# Minibinder substitutions against a Kineosporia NTP transferase domain-containing protein

Target sequence: MTHLAAVVLAGGTGQRLGGVDKGALLVGGIPLLDGVLAATSSAVRTVVVGEPRPTARAVEWTREDPPGTGPLAGLMAGVQLLDPEVTPFTGVFATDLTHLTPADVDRLLNVLLETTDAEAALFRDAEGHRQPLAAIYRTSALLTALRDLAPLPGKPMRALVRALTITEVPDLGASTDCDTPEQLAALRAHP

Starting binder, the first template: MKRKIEIELFENEDEDTVKFKFKLKRDGKSPIRIEYFVPASSPEERREIFESFLEVVKSVLKRFQ

Predicted structure:
Amino acid sequence: MTHLAAVVLAGGTGQRLGGVDKGALLVGGIPLLDGVLAATSSAVRTVVVGEPRPTARAVEWTREDPPGTGPLAGLMAGVQLLDPEVTPFTGVFATDLTHLTPADVDRLLNVLLETTDAEAALFRDAEGHRQPLAAIYRTSALLTALRDLAPLPGKPMRALVRALTITEVPDLGASTDCDTPEQLAALRAHP
Amino acid sequence: MKRKIEIELFENEDEDTVKFKFKLKRDGKSPIRIEYFVPASSPEERREIFESFLEVVKSVLKRFQ
């Protein structure tokens, strides 16, 4: 049994839409965060980085200090709680992945398992963009890279991607997100 | 070297929720925070959640000296 942990980033500036926590927004009557939590239910441990609130399944909450200092600081706040010997793989997901499914998480994990030289498997969208917040990383490689990049506040996810050996996985729509009011309206019209 | 451990329990009977907060502060290091915020409608459920929380706290204290 391969043990996966999940880290979900729910509180950074990129996770807000018009000043509202995107993870609290409802699509089809379900908060966006709960959709991602359902997709990652195979994780033996789930850490959400953000402001605690009730969720459909129980999770651990943490925050970067100071809050709102960027995605790498948030990621480190979560992943530092994990023991790489217990969970050698860490899924990293944004809260607004409205189409992420358990099968998508399994695809990422299987590709990473089959690609022994890779330190991470990242979805690639239809436009060819790598999605580091729709990804599974080897936990020890992720921790090492984050420590080497410190201090983390203000640094972008691409700095992490450049520091790792990655393999890309076609997302088949799994990494579609909701970044604007127009995208939210479209999602609610065509769920 | 100074280490400070904070554990707080908040129960909200009006909303049937509990919060358990853990914070570890160490000189020269970023604080470590873990929080549970869950619905808990019975004393037995609250106790089970607290025991799970304590196991996570023990794990953190073992790894972060």

All structures here are predicted, and every verdict on binding comes from a computed interface score, not an experiment.

## I32T/R33V/R63K

I32T/R33V/R63K is inferior to the template by the score, with no reliably predicted pose. In the template, binder Ile32 and Arg33 lie on the third strand: Ile32 grazes target Gln80 and Leu81, while Arg33 makes a backbone hydrogen bond with target Thr62. The binder's helical Arg63 hydrogen-bonds to the backbone of target Gln80, Leu81 and Leu82. Lysine keeps the charge but offers fewer hydrogen-bond donors, one possible cause among three substitutions.

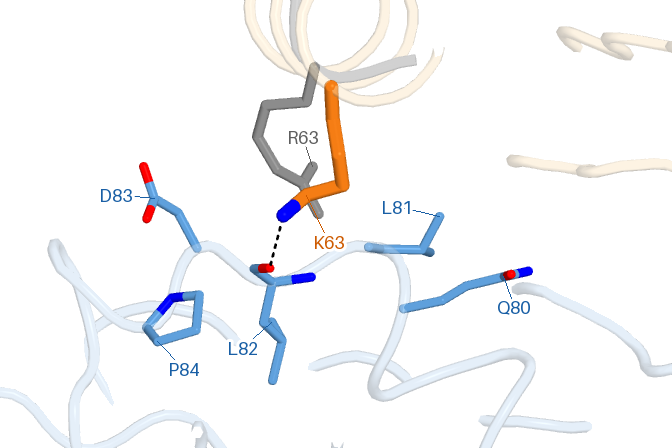
R63K beside target Gln80 to Pro84, with the old side chain gray, the new one orange and target residues blue. Throughout, dashed lines are the polar contacts of just the one model drawn; a bond that most other predictions lack is treated as absent in the text.

## Y36W/F37D/V56Y

By the score, Y36W/F37D/V56Y is inferior, and its placement is uncertain. The template's Tyr36, on the third strand, and Val56, on the helix, both pack against target Glu60, while binder Phe37 rests on the target's Pro52–Arg53–Pro54 loop. Two larger side chains may crowd Glu60, and aspartate offers the prolines little nonpolar surface.

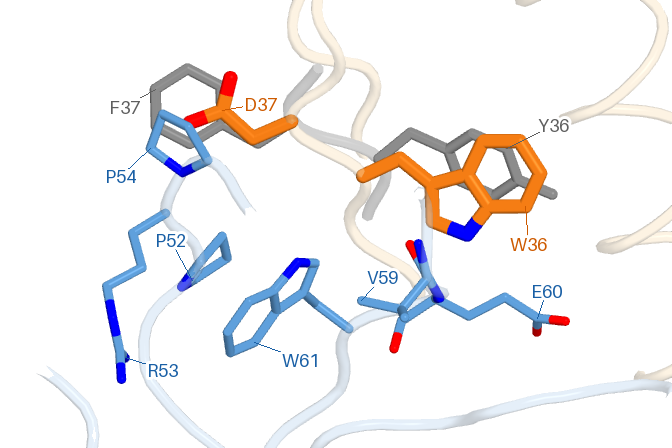
Y36W/F37D laid onto the template's pose, near target Pro52 to Pro54 and Val59 to Trp61.

## R33D/I34V/R63A

R33D/I34V/R63A scores as far inferior, without a dependable pose. It reverses the charge at binder position 33, shortens Ile34, which packs against target Leu81, and removes the hydrogen-bonding side chain of binder Arg63. This design alone cannot apportion the loss.

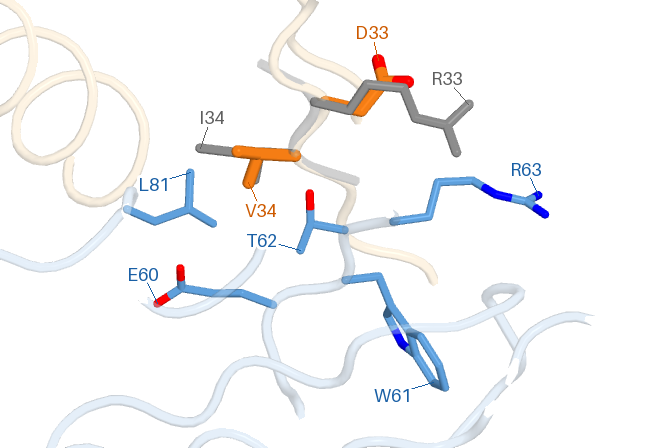
R33D/I34V near target Glu60 to Arg63 and Leu81.

## Y36I

Y36I alone is far inferior by the score. Binder Tyr36 lies against target Glu60, whereas the isoleucine design has no convincing placement. A short, branched side chain may be unable to cover the same surface.

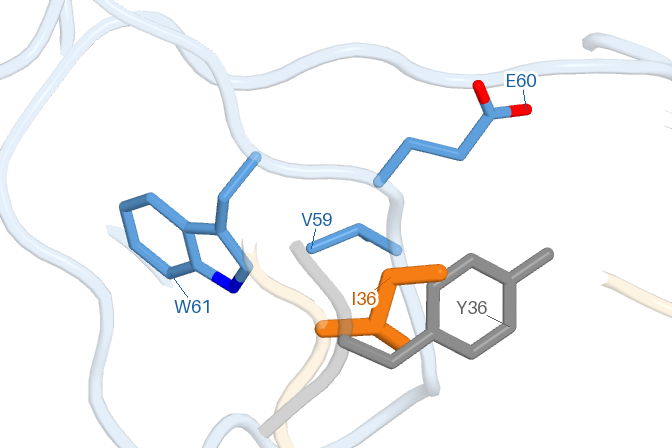
Y36I overlaid on the template's pose, beside target Val59, Glu60 and Trp61.

## I34F

The score rates I34F inferior. Binder Ile34 meets target Leu81, and phenylalanine leaves the pose unresolved. Both residues are hydrophobic, so the ring's bulk or shape is the likelier problem.

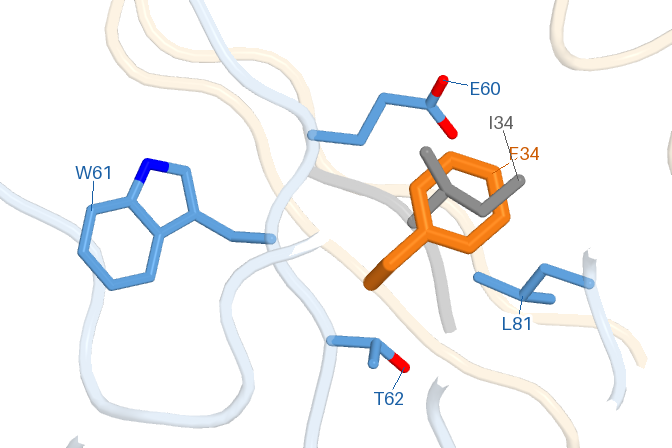
I34F overlaid on the template's pose, near target Glu60 to Thr62 and Leu81.

## I34V

I34V is superior by the score and becomes the template. Binder Val34 packs against target Leu81 just as isoleucine did, so the contacts do not explain the gain. Together with I34F, it suggests limited room here. It also makes valine an unlikely cause of the earlier R33D/I34V/R63A loss.

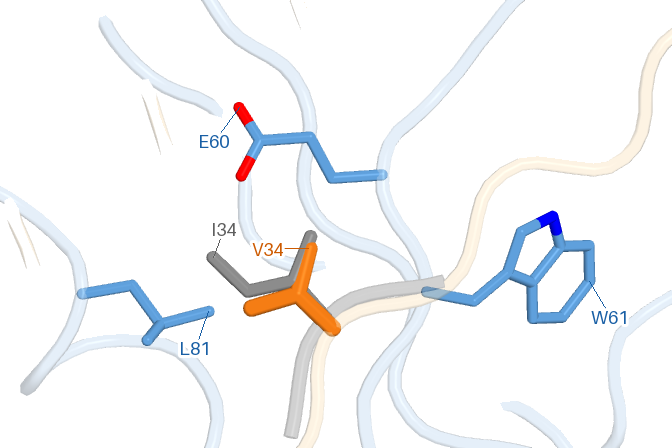
I34V with target Glu60, Trp61 and Leu81.

## R63A

R63A proves inferior by the score. Binder Arg63 hydrogen-bonds to the backbone of target Gln80, Leu81 and Leu82, where a helix ends, but alanine makes no lasting contact. Binder Val56 gains packing on target Glu60, apparently too little to compensate. Arginine probably suits this site because carbonyls at a helix end are free to accept its hydrogen bonds.

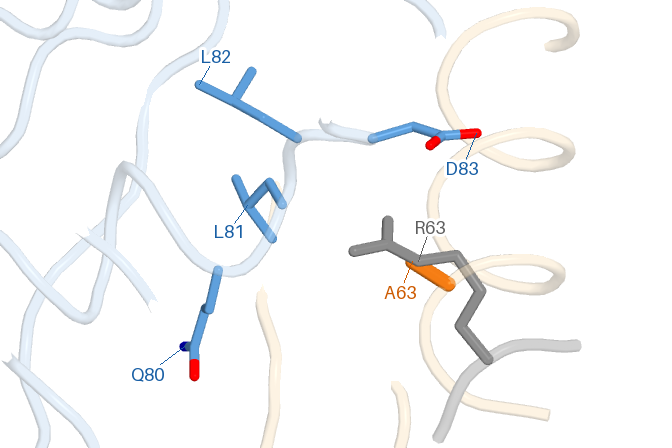
R63A opposite target Gln80 to Asp83.

## Y36E/F37Q/I49L

Y36E/F37Q/I49L is far inferior by the score and yields no trustworthy pose. In the template, binder Tyr36 contacts target Glu60, Phe37 contacts target Arg53 and Pro54, and the helical Ile49 contacts target Ala58. Losing two rings and placing an acid near Glu60 could each hurt, and leucine's effect cannot be separated.

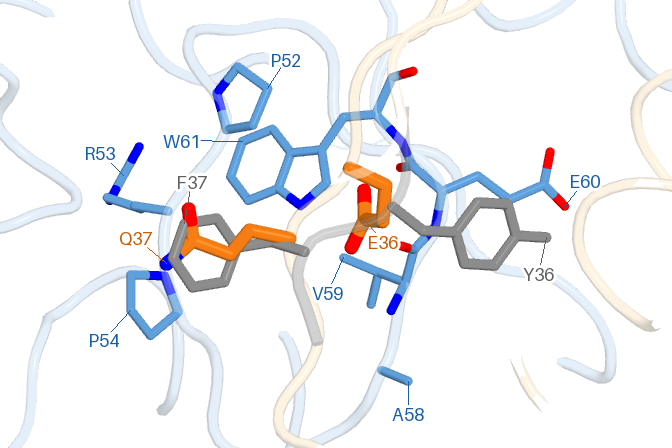
Y36E/F37Q laid onto the template's pose, near target Pro52 to Pro54 and Ala58 to Trp61.

## R63S

With R63S, the design is far inferior by the score, and its pose is uncertain. Serine can donate a hydrogen bond but is probably too short to reach the target backbone at Gln80 to Leu82, as binder Arg63 does. The contacts do not show why it fares worse than alanine.

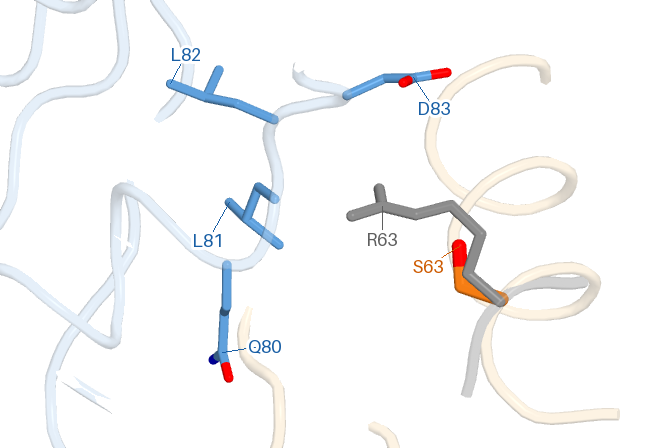
R63S overlaid on the template's pose, opposite target Gln80 to Asp83.

## R63F

R63F also scores as inferior, with no reliable placement. Phenylalanine supplies bulk, but its ring cannot replace binder Arg63's hydrogen bonds to target Gln80, Leu81 and Leu82. Filling the space appears insufficient.

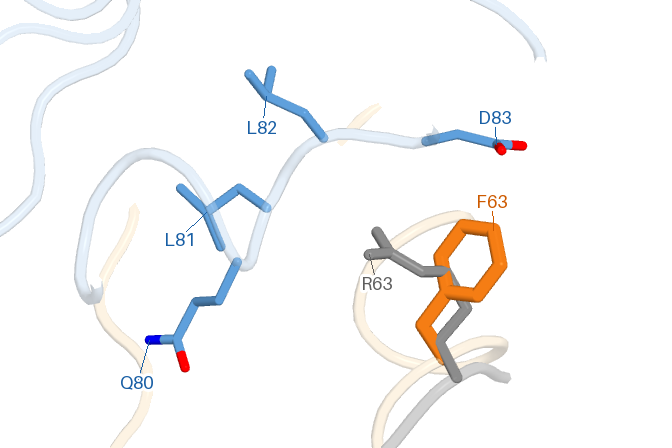
R63F beside target Gln80 to Asp83.

## P39L

P39L is superior by the score and is carried forward. Binder Pro39, on the third strand, has no persistent target contact, while leucine brushes target Pro54. Binder Val56 also gains packing on target Glu60. These additions are small, and removing proline may matter more, since that frees a backbone NH and relaxes the strand's geometry.

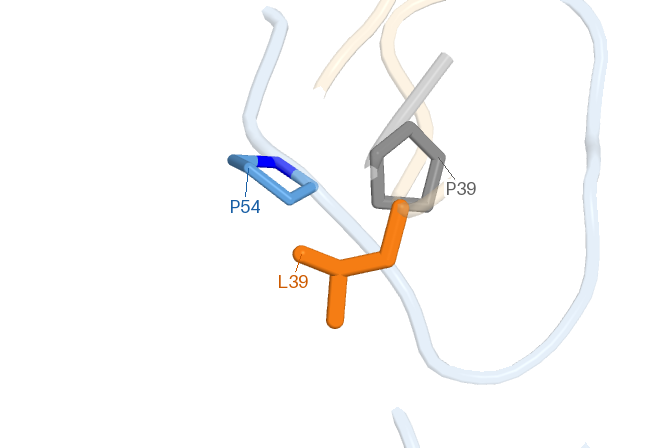
P39L near target Pro54.

## E13D

E13D is level with the template by the score and is not kept. Neither acid in this binder loop makes steady contact with the target. The packing of binder Val56 on target Glu60 disappears, suggesting that it contributes little.

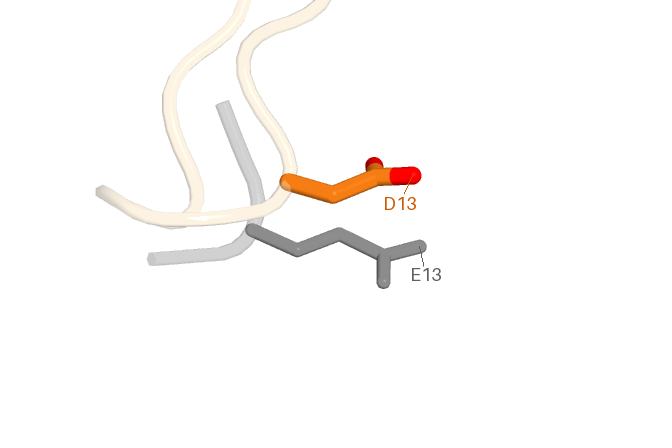
E13D, with no target residue close enough to be drawn.

## L39V

L39V leaves the score essentially unchanged, so the template retains Leu39. Valine grazes target Pro54 as leucine does, and binder Ile49 loses its contact with target Ala58 at no evident cost. This tolerance fits the idea that replacing proline matters more than the new side chain's exact shape.

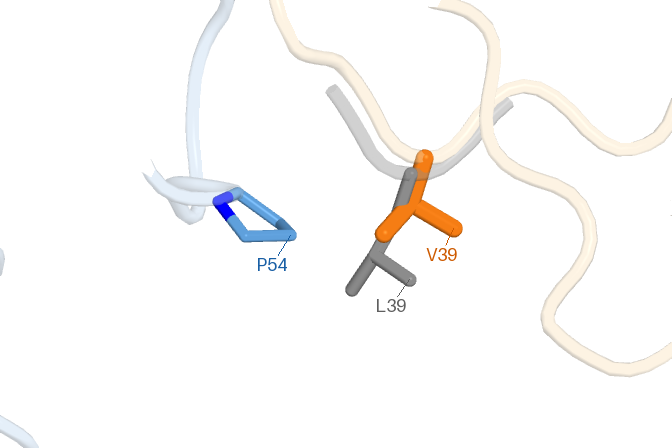
L39V near target Pro54.

## R33Y/E35Y/R63F

The score places R33Y/E35Y/R63F as far inferior. Binder Tyr33 keeps the backbone bond with target Thr62 but trades a salt bridge to target Asp65 for packing against the target's own Arg63. Binder Tyr35 preserves Glu35's packing on target Pro52 and backbone pairing with target Trp61, and adds packing on Trp61.

Binder Phe63 rests on target Asp83 without arginine's hydrogen bonds, and binder Ile49 leaves target Ala58. The added aromatic packing seems a poor exchange for the polar contacts, though only R63F has been shown to hurt alone.

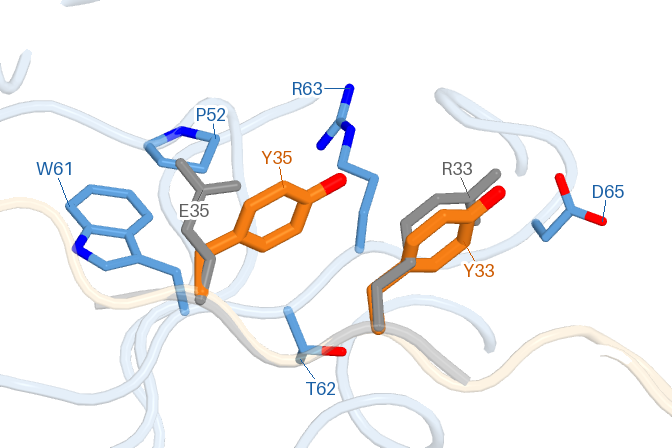
E35Y/R33Y with target Pro52, Trp61, Thr62, Arg63 and Asp65.

## E35H

E35H is far inferior by the score. Like glutamate, binder His35 packs on target Pro52 and pairs its backbone with target Trp61, but the pose shifts and binder Ile49 loses target Ala58. That contact was dispensable in L39V, so the altered charge or shape, with the resulting shift, is a more plausible cause.

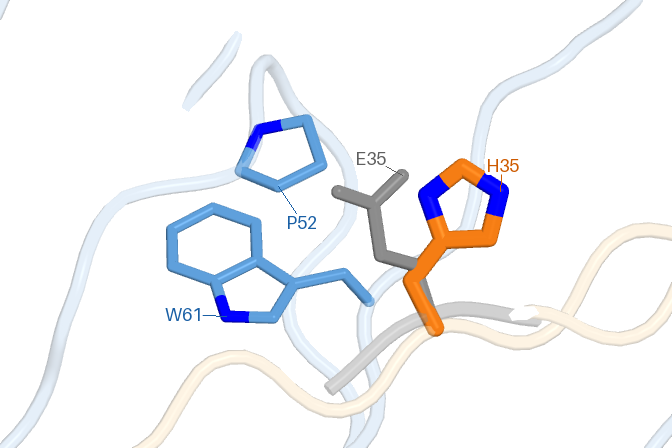
E35H beside target Pro52 and Trp61.

## F10E/Y36M/F37W

F10E/Y36M/F37W is superior by the score, and all three substitutions enter the template. Binder position 10, on the first strand, has no steady target contact before or after. Binder Met36 only skims target Val59 and Glu60, where tyrosine packed. Binder Trp37 keeps phenylalanine's packing on target Pro52 to Pro54 and adds backbone hydrogen bonding with target Thr55.

Binder Leu39 now also packs on Thr55 and pairs with its backbone, and binder Val34 reaches target Glu60. Meanwhile, binder Ile49 loses target Ala58, and binder Arg63 loses its bond to target Leu81. The extended backbone pairing plausibly outweighs these losses, but no single substitution can be credited.

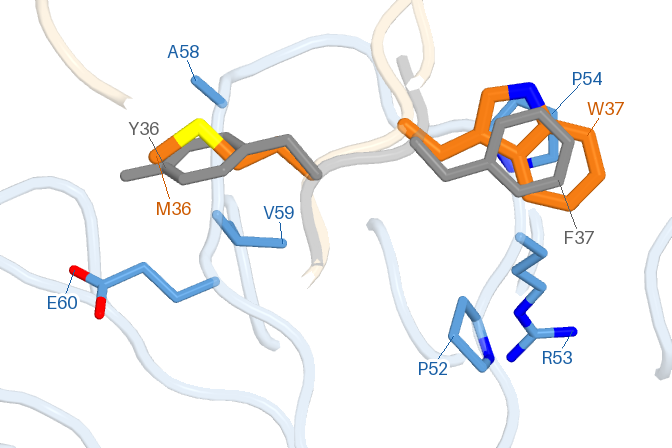
F37W/Y36M with target Pro52 to Pro54 and Ala58 to Glu60.

## R33K/E35D/F64Y

R33K/E35D/F64Y comes out far inferior by the score. Binder Lys33 and Asp35 retain their predecessors' contacts with target Thr62, Pro52 and Trp61. In the binder's terminal loop, Tyr64 keeps phenylalanine's packing on target Gln80 and adds a hydrogen bond to its backbone. Binder Met36 gains packing on target Glu60. The contacts leave the drop unexplained, although this is another loss involving the replacement of binder Glu35.

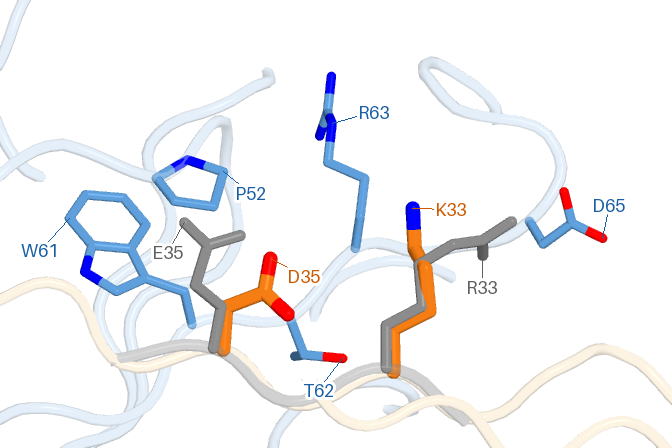
E35D/R33K with target Pro52, Trp61, Thr62, Arg63 and Asp65.

## K19R

K19R is superior by the score and is kept. Binder Lys19, on the second strand, has no stable target contact, whereas arginine just reaches target Pro52. Its longer side chain may extend the interface edge, but so light a touch explains little.

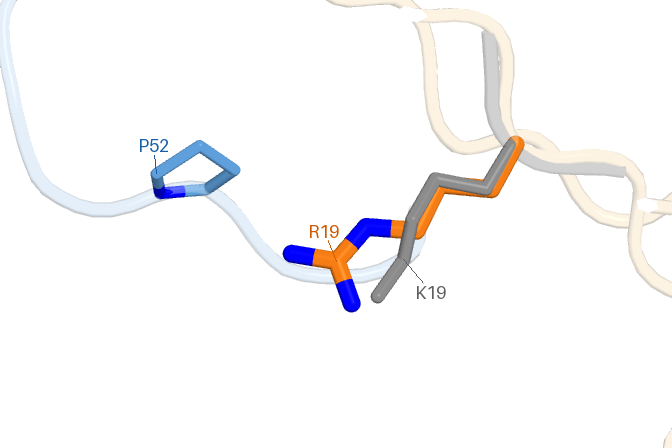
K19R near target Pro52.

## The final design and what the target favors

The best design carries F10E/K19R/I34V/Y36M/F37W/P39L. It is far superior to the start by the score, and its interface is predicted with confidence.

Final sequence: MKRKIEIELEENEDEDTVRFKFKLKRDGKSPIRVEMWVLASSPEERREIFESFLEVVKSVLKRFQ

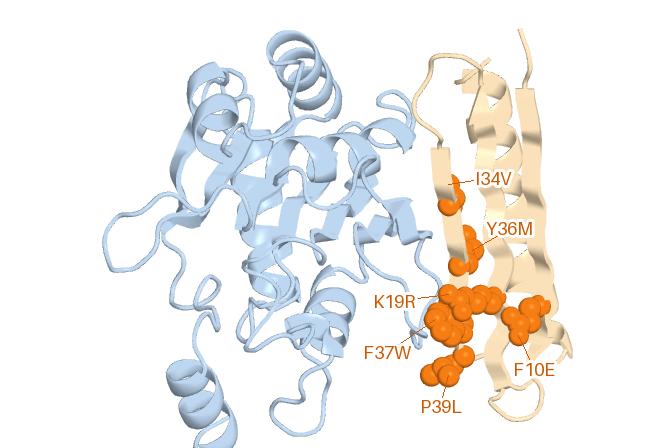
The final complex, with the target pale blue, the binder pale orange and side chains that differ from the start as orange spheres.

The predictions favor a binder strand that hydrogen-bonds along the target: binder Arg33 with target Thr62, Glu35 with Trp61, and Trp37 and Leu39 with Thr55. Along this strand, they favor a small hydrophobic residue at 34 against target Leu81 and Glu60, and an aromatic at 37 over target Pro52 to Pro54. Position 39 does better with leucine or valine than with proline. Glutamate at 35 is worth retaining, as every design replacing it scores far lower. Position 36 accepts tyrosine, or methionine in the combination tested.

Beyond the strand, the predictions favor binder Arg63 bonding to the backbone of target Gln80 and Leu82, and arginine over lysine at 19. Binder Pro31 on target Asp65, Val38 on Ala58 and Phe64 on Gln80 add packing, though none is tested alone.

The clearest substitutions to avoid are phenylalanine at 34, histidine at 35, isoleucine at 36, and alanine, serine or phenylalanine at 63. Extra contacts, or substitutions that merely preserve charge, do not ensure better predicted binding.